Substitutions in an antibody Fv against a DUF2922 protein

Target, the DUF2922 domain-containing protein from Tissierellia: MENAKLQMIFKNEEDRRVTFSVDDPKDDLTGEEVRNTMDTIVDTNVFFSAGGNIILPTGARIIRTTIEEMEI

Starting Fv, with heavy (HC) and light (LC) chains each numbered sequentially: VH: QVQLVQSGAEVKKPGASVKVSCKGSGYSISIDNLHWVRQAPGQRLEWIGEINLEDGKPYYNQKFKGRVTLTVDISASTAYMELSSLRSEDTAVYYCARLVPELEYLNPFGVWGQGTLVTVSS VL: DVVMTQSPLSLPVTPGEPASISCRSSQSLTNSKGQNGLNWYLQKPGQSPQLLIYGASNRYSGVPDRFSGSGSGTDFTLKISRVEAEDVGVYYCMQVAGSSFTFGQGTKVEIK

This is the structural model for those sequences.
């Protein structure tokens, strides 16, 4: 069983890390598409951020989790 | 389903330190901030701080800065809150909490540990 | 720090009747896009808090329709349209707009 999560990471005006996650991203998602989305998030400031506005994309990744049942 | 399991109750004397653990379990690992909150008897909830479970970078409520240390052992999926120079006012139930996935930017605490009672008495 | 003030602090209710809880902040919790850094929790007797409402007005998954949140700026309200016995406990608002998060005093809802 496999789950995938896109994690987009930003810094805000207080240098705090702000993370936004999306479950089950499309399989062929490109870095360019992710960066464009993150730039839009910064430009429009559509997401709330404690202590100040989001100002900088700092990273993104896809996290995949697999569970393998062992026979005992 | 993600669960947070905290260490057991502690009894401490004034001036001592306490270290509470919070272990994450379940299939889905959400790499975000873990938060710590306490509640003294009959009092409101009080936010202590947060720590990023990936890079171990903490951010503290200024009220506790200098007395609280948040750490994480990534390999054990366990976070720790240590509070030093304990006073009777630090008697409280201490909770860890994690954010609701996809809503992290609003810091909603969707999963809470069961709480750890810390009693500070002479 | 942002000071959060709840009223009433004690709210005895008759089952089936509505309830309303006010939460006020010492500064605006609303960003320039109209989003609100205000969440509501219920702590039932002997339990950890549980999330009810996020962003002032959004019901968390699994929360019954009888719960609703509203407000912006410095004034926020949680309403229960028809109180049920399972709704007893202490309700907290929490602001997440400031650098440190703060909770209201709590409103104890109980059946009279």

All structures and binding effects were computed, not measured.

1. The first mutant combined HC N52→D and LC K33→N. HC N52 had hydrogen-bonded to target R17, while LC K33 grazed target T44 and N45. The pair was predicted to improve binding greatly, and the mutant became the current lead. HC D52 formed salt bridges with target K11 and R17, and HC D55 switched from R17 to K11. LC N33 hydrogen-bonded to the target V46 backbone. Either the charge pairing or the backbone bond could have helped.

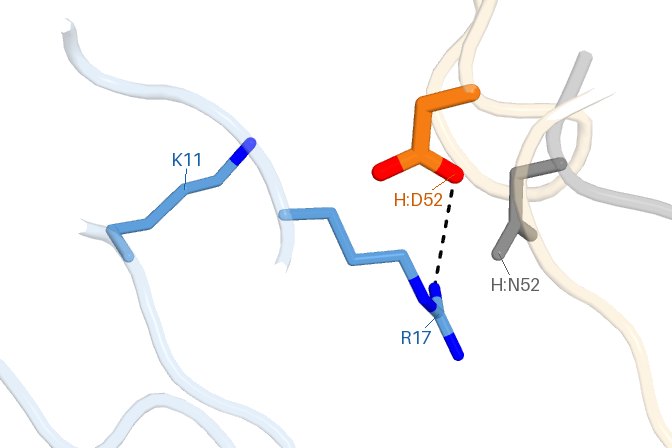
HC N52→D beside target K11 and R17, with the old side chain gray, the new one orange and target residues blue. The close-ups each come from a single predicted structure, whose polar contacts are dashed; only those that persist from model to model count as bonds in the text.

2. LC Q35→N and LC A97→L replaced two residues resting on target F48; the glutamine also touched F47 and bonded to the F48 backbone. With both present, the Fv's hold was predicted to loosen. LC L97 kept alanine's contacts, but LC N35 only brushed the target, suggesting that the shorter amide lacked reach.

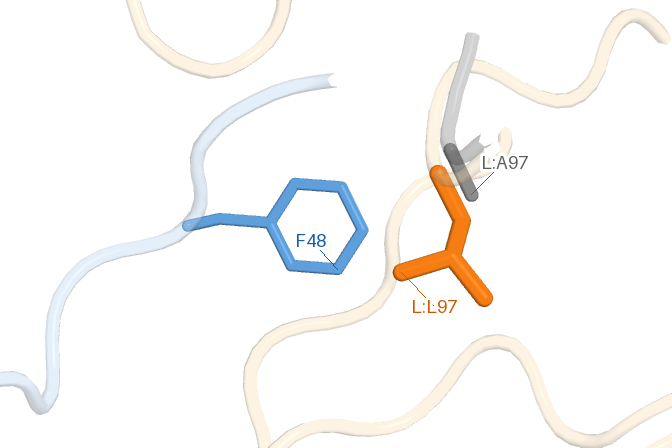
LC A97→L beside target F48.

3. HC D32→N altered a salt-bridge partner of target R17, and LC V96→W a residue skimming target F48 and A50. The computed outcome was a steep decline in binding. The bridge vanished, and LC W96 met target F48 while HC Y105 and L106 lost it, possibly crowded out by the indole.

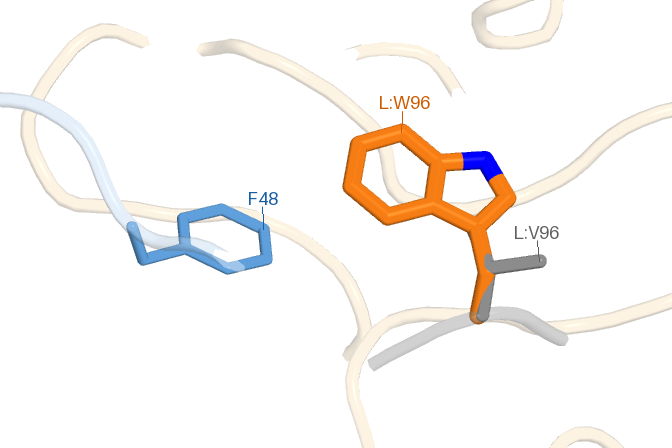
LC V96→W beside target F48.

4. HC Y27→T and HC Y105→I replaced two tyrosines, the first without a stable contact, the second against target F20 and F48. They made little difference to predicted binding and were not kept. HC T27 stayed unengaged, while HC I105 covered target F20, F47 and F48, so a large aliphatic side chain apparently sufficed.

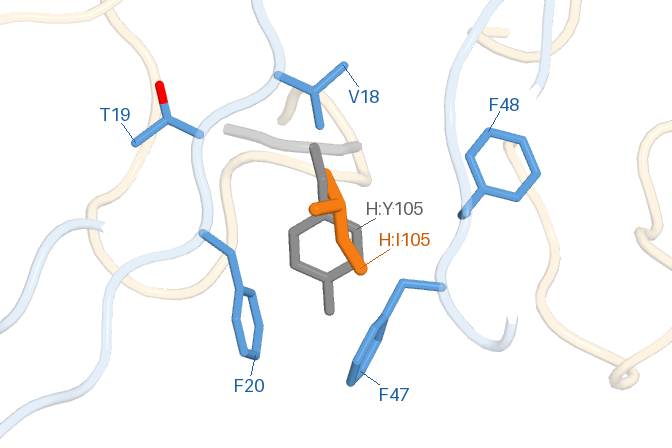
HC Y105→I among target F20, F47 and F48.

5. HC E54→D shortened an acid bridging target R17 and R61, and HC Y59→R replaced a ring contacting target E14 and R16. Given both, the grip was expected to weaken. HC D54 lost both bridges, presumably falling short. HC R59 paired with target E14 but brought positive charge near R16, a possible second cost.

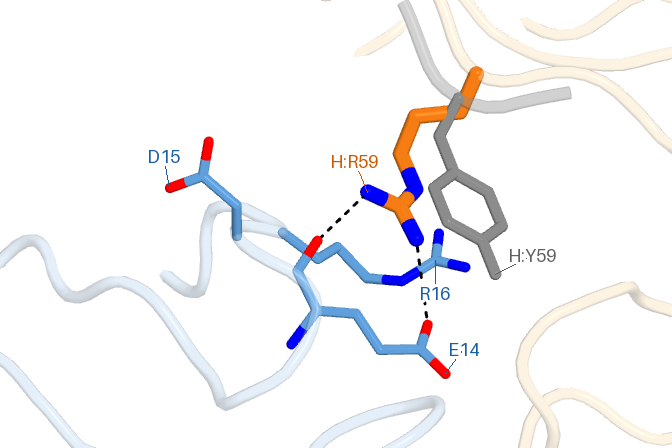
HC Y59→R beside target E14, D15 and R16.

6. HC Y27→L, at a position without lasting contacts, accompanied HC E50→M, which replaced a salt-bridge partner of target R16. The result was a large drop in predicted binding. HC L27 remained unengaged and HC M50 merely lay against target R16, suggesting that nonpolar contact could not replace charge pairing.

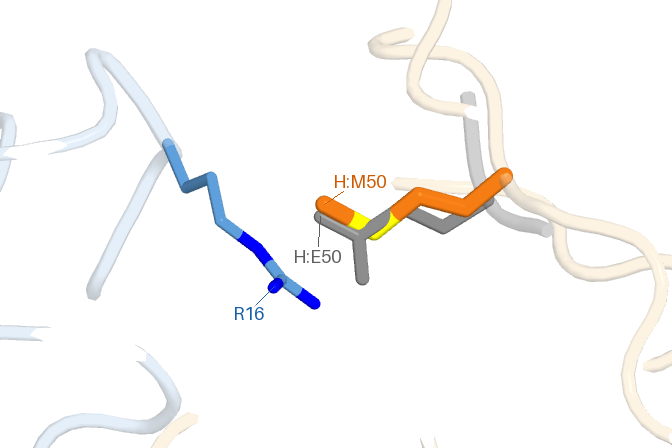
HC E50→M beside target R16.

7. HC D52→E lengthened the acid bridging target K11 and R17, and LC S99→K replaced a hydrogen-bond partner of target E14 and R16. Together they were predicted to impair binding. LC K99 gained a salt bridge to target E14 but lost the R16 bond. HC E52 lost both bridges, hinting that placement mattered as well as charge.

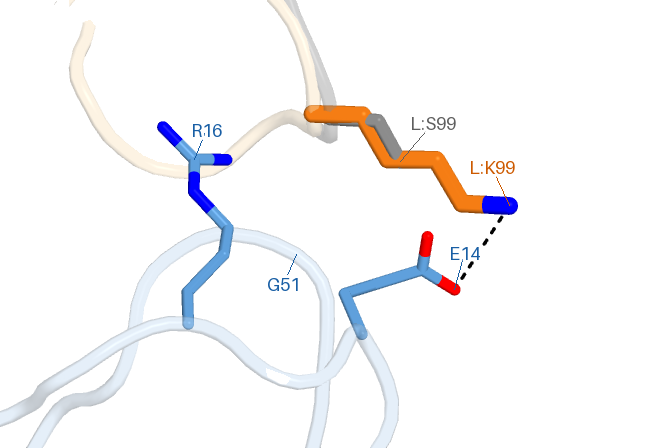
LC S99→K near target E14, R16 and G51.

8. HC Y27→R and HC S30→Y changed two residues lacking stable target contacts. With both in place, the modelled hold tightened, and this mutant became the current lead. HC R27 found no steady partner, whereas HC Y30 lay against target Q7. The ring plausibly extended the interface, though neither substitution was tried alone.

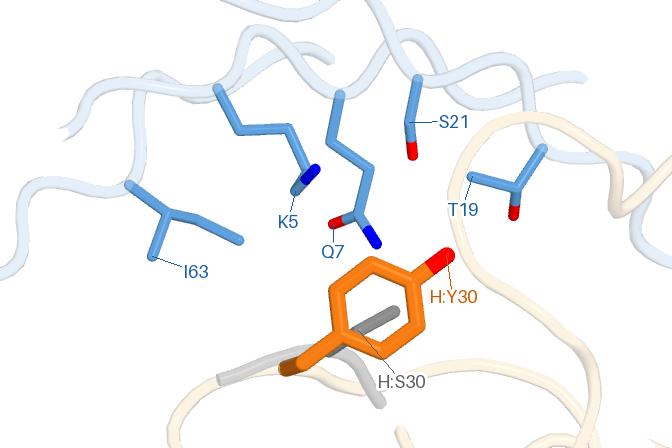
HC S30→Y near target K5, Q7 and I63.

9. HC Y105→T came with LC S99→N. The tyrosine had covered target F20, F47 and F48, and the serine had bonded to target E14 and R16. Predicted binding declined sharply. HC T105 reached only target F20, likely being too small for this aromatic patch. LC N99 traded the target E14 bond for one to the G51 backbone, and HC D32 lost target R17 and T19.

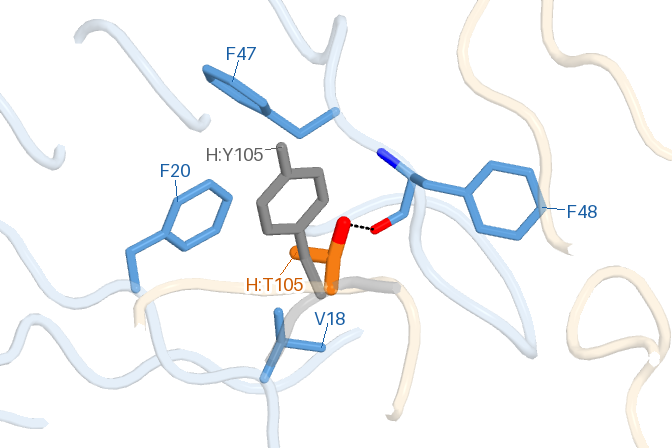
HC Y105→T near target F20, F47 and F48.

10. HC I31→V changed a residue making backbone hydrogen bonds with target Q7 and R17, and HC E54→K reversed the charge bridging target R17 and R61. The pair was expected to impair binding severely. HC V31 disengaged, and HC K54 sat near target R61, where repulsion presumably replaced attraction.

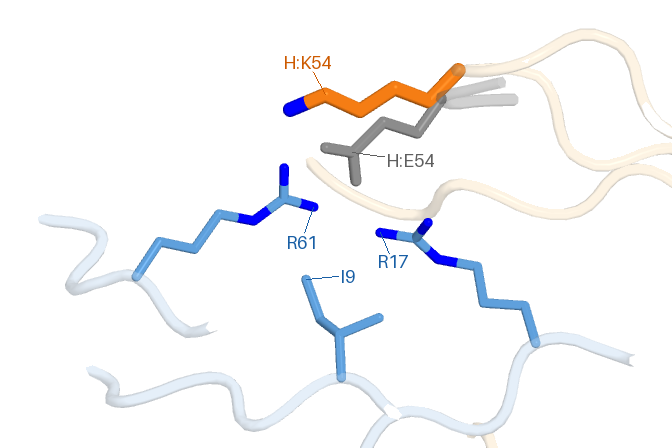
HC E54→K near target I9, R17 and R61.

11. HC D52→N neutralized an acid paired with target R17, and LC A97→R enlarged a residue touching target F48 and G51. With both present, the hold was predicted to loosen greatly. LC R97 preserved alanine's contacts, but HC N52 formed no salt bridge, HC D55 lost target K11 and HC N33 left R17. Disruption of this polar network seemed the likelier cause.

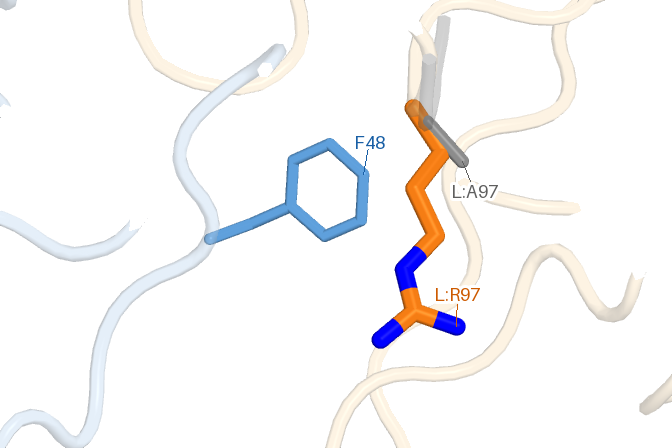
LC A97→R beside target F48.

12. HC N33→D replaced an amide bonded to the target R17 backbone, and HC Y105→V the ring against target F20, F47 and F48. The computed outcome was weaker binding. HC D33 still touched target R17 but lost the bond. HC V105 retained only target F20, apparently lacking isoleucine's reach.

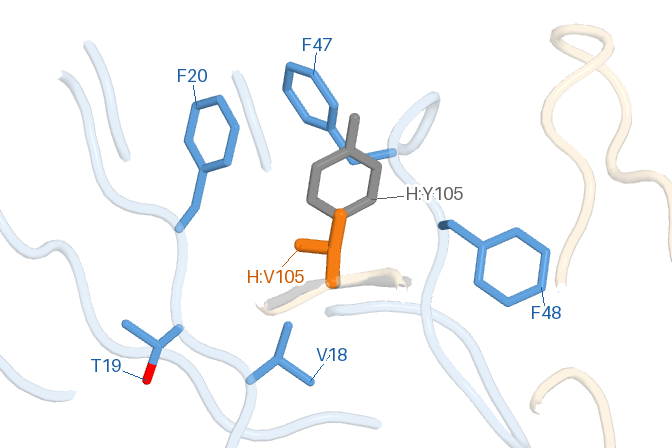
HC Y105→V near target F20, F47 and F48.

13. HC N33→V and HC Y59→H replaced residues hydrogen-bonded to the target R17 backbone and target E14, respectively. They were predicted to improve binding, and the mutant became the current lead. Both old bonds disappeared, but HC V33 rested on target R17 and HC H59 hydrogen-bonded to target R16. Compact packing and the new bond may have outweighed the losses.

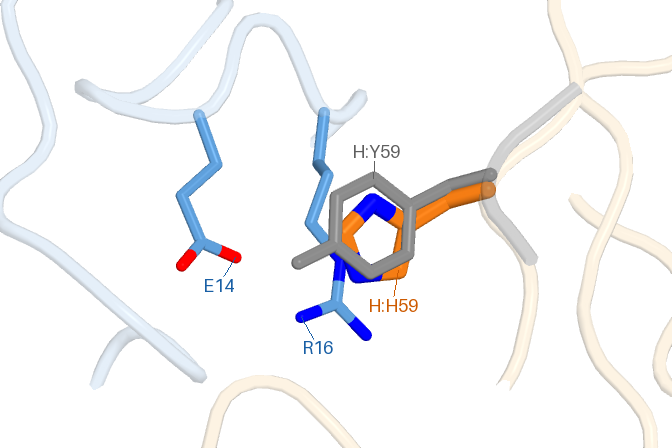
HC Y59→H beside target E14 and R16.

14. HC Y30→I removed the ring lying on target K5 and Q7, and LC G98→Q altered a residue grazing target R16, A50 and G51. Given both, the grip was expected to slacken. LC Q98 added no firm contact. HC I30 touched target I63 instead, while HC I29 lost that contact, probably leaving less of the strands covered.

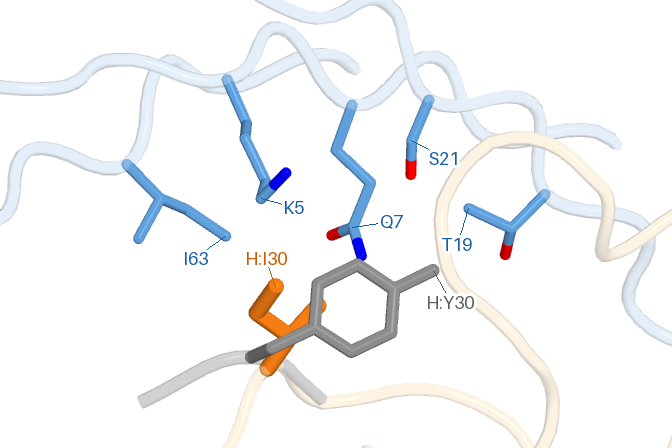
HC Y30→I near target K5, Q7 and I63.

15. HC V33→M was paired with LC Q35→N. The valine had touched target R17, and the glutamine target F47 and F48. Modelled binding fell steeply. HC M33 stayed on target R17, but HC Y30 lost K5. LC N35 again missed target F47 and the F48 backbone bond, consistent with insufficient length; methionine's bulk may have added strain.

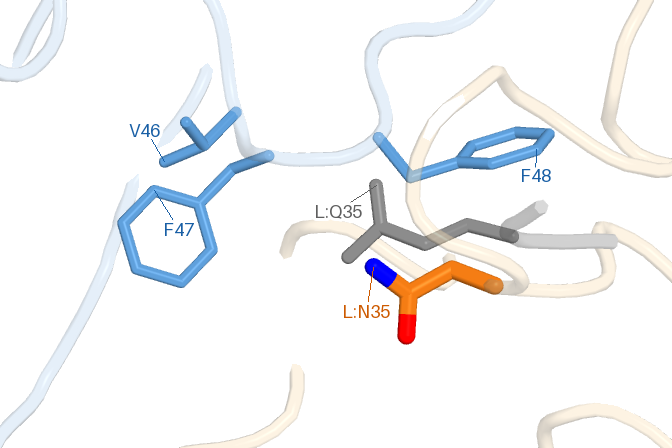
LC Q35→N near target V46, F47 and F48.

16. HC I31→F changed a backbone-bonding partner of target Q7 and R17, and HC D55→P removed an acid paired with target K11. The combination was predicted to impair binding. HC F31 kept the R17 bond and reached target R61 but lost Q7, while HC P55 had no stable partner. HC I29 and Y30 also lost their packing, suggesting that their loop had shifted.

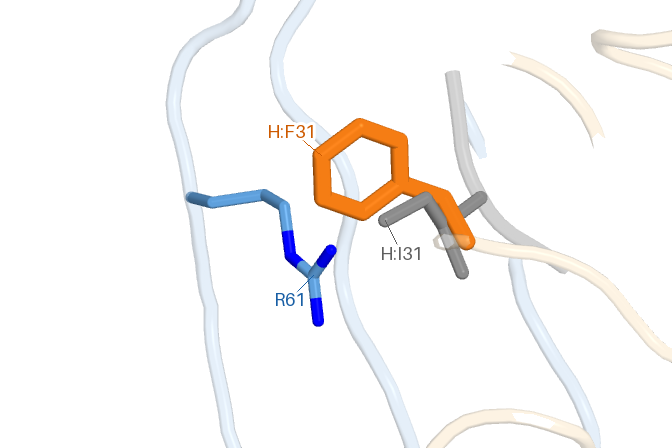
HC I31→F beside target R61.

17. HC Y30→F took the hydroxyl from the ring on target K5 and Q7, and LC G37→L replaced a glycine skimming target F48. With both present, the predicted hold loosened greatly. LC L37 pressed against target F48, while HC F30 disengaged and HC I31 and E102 each lost hydrogen bonding. The missing hydroxyl or crowding by leucine could have shifted the Fv.

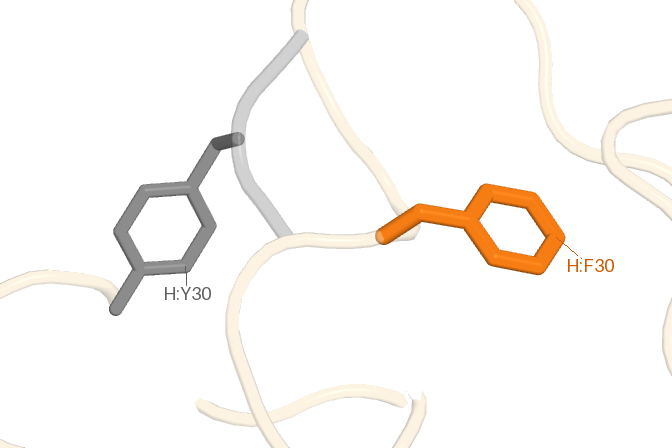
HC Y30→F, with the old binder overlaid on the new pose and no target residue close enough to draw.

The best design was mutant 13, carrying HC Y27→R, S30→Y, N33→V, N52→D and Y59→H with LC K33→N. It was predicted to bind far better than the starting Fv.

Final sequence: VH: QVQLVQSGAEVKKPGASVKVSCKGSGRSIYIDVLHWVRQAPGQRLEWIGEIDLEDGKPHYNQKFKGRVTLTVDISASTAYMELSSLRSEDTAVYYCARLVPELEYLNPFGVWGQGTLVTVSS VL: DVVMTQSPLSLPVTPGEPASISCRSSQSLTNSNGQNGLNWYLQKPGQSPQLLIYGASNRYSGVPDRFSGSGSGTDFTLKISRVEAEDVGVYYCMQVAGSSFTFGQGTKVEIK

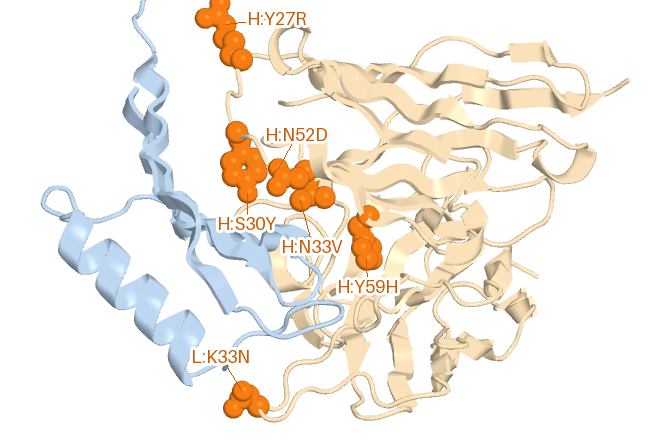
The final complex, with the target pale blue, the binder pale orange and side chains differing from the start as orange spheres.

Overall, the predictions favored acids of the appropriate length facing target K11, R16, R17 and R61: aspartate at HC 32, 52 and 55, and glutamate at HC 50 and 54. Beside them, compact HC V33 and hydrogen-bonding HC H59 and LC S99 were preferred. Target F20, F47 and F48 suited a large hydrophobic residue at HC 105, either tyrosine or isoleucine, with LC N33 and Q35 bonding to the nearby backbone. HC Y30 extended the interface over target K5 and Q7.

Because substitutions came in pairs, these individual preferences remained inferences. The predictions argued against neutralizing, reversing or resizing the acids, shortening LC Q35, shrinking HC 105 below isoleucine's size, and adding bulk at LC 37 or 96 beside target F48.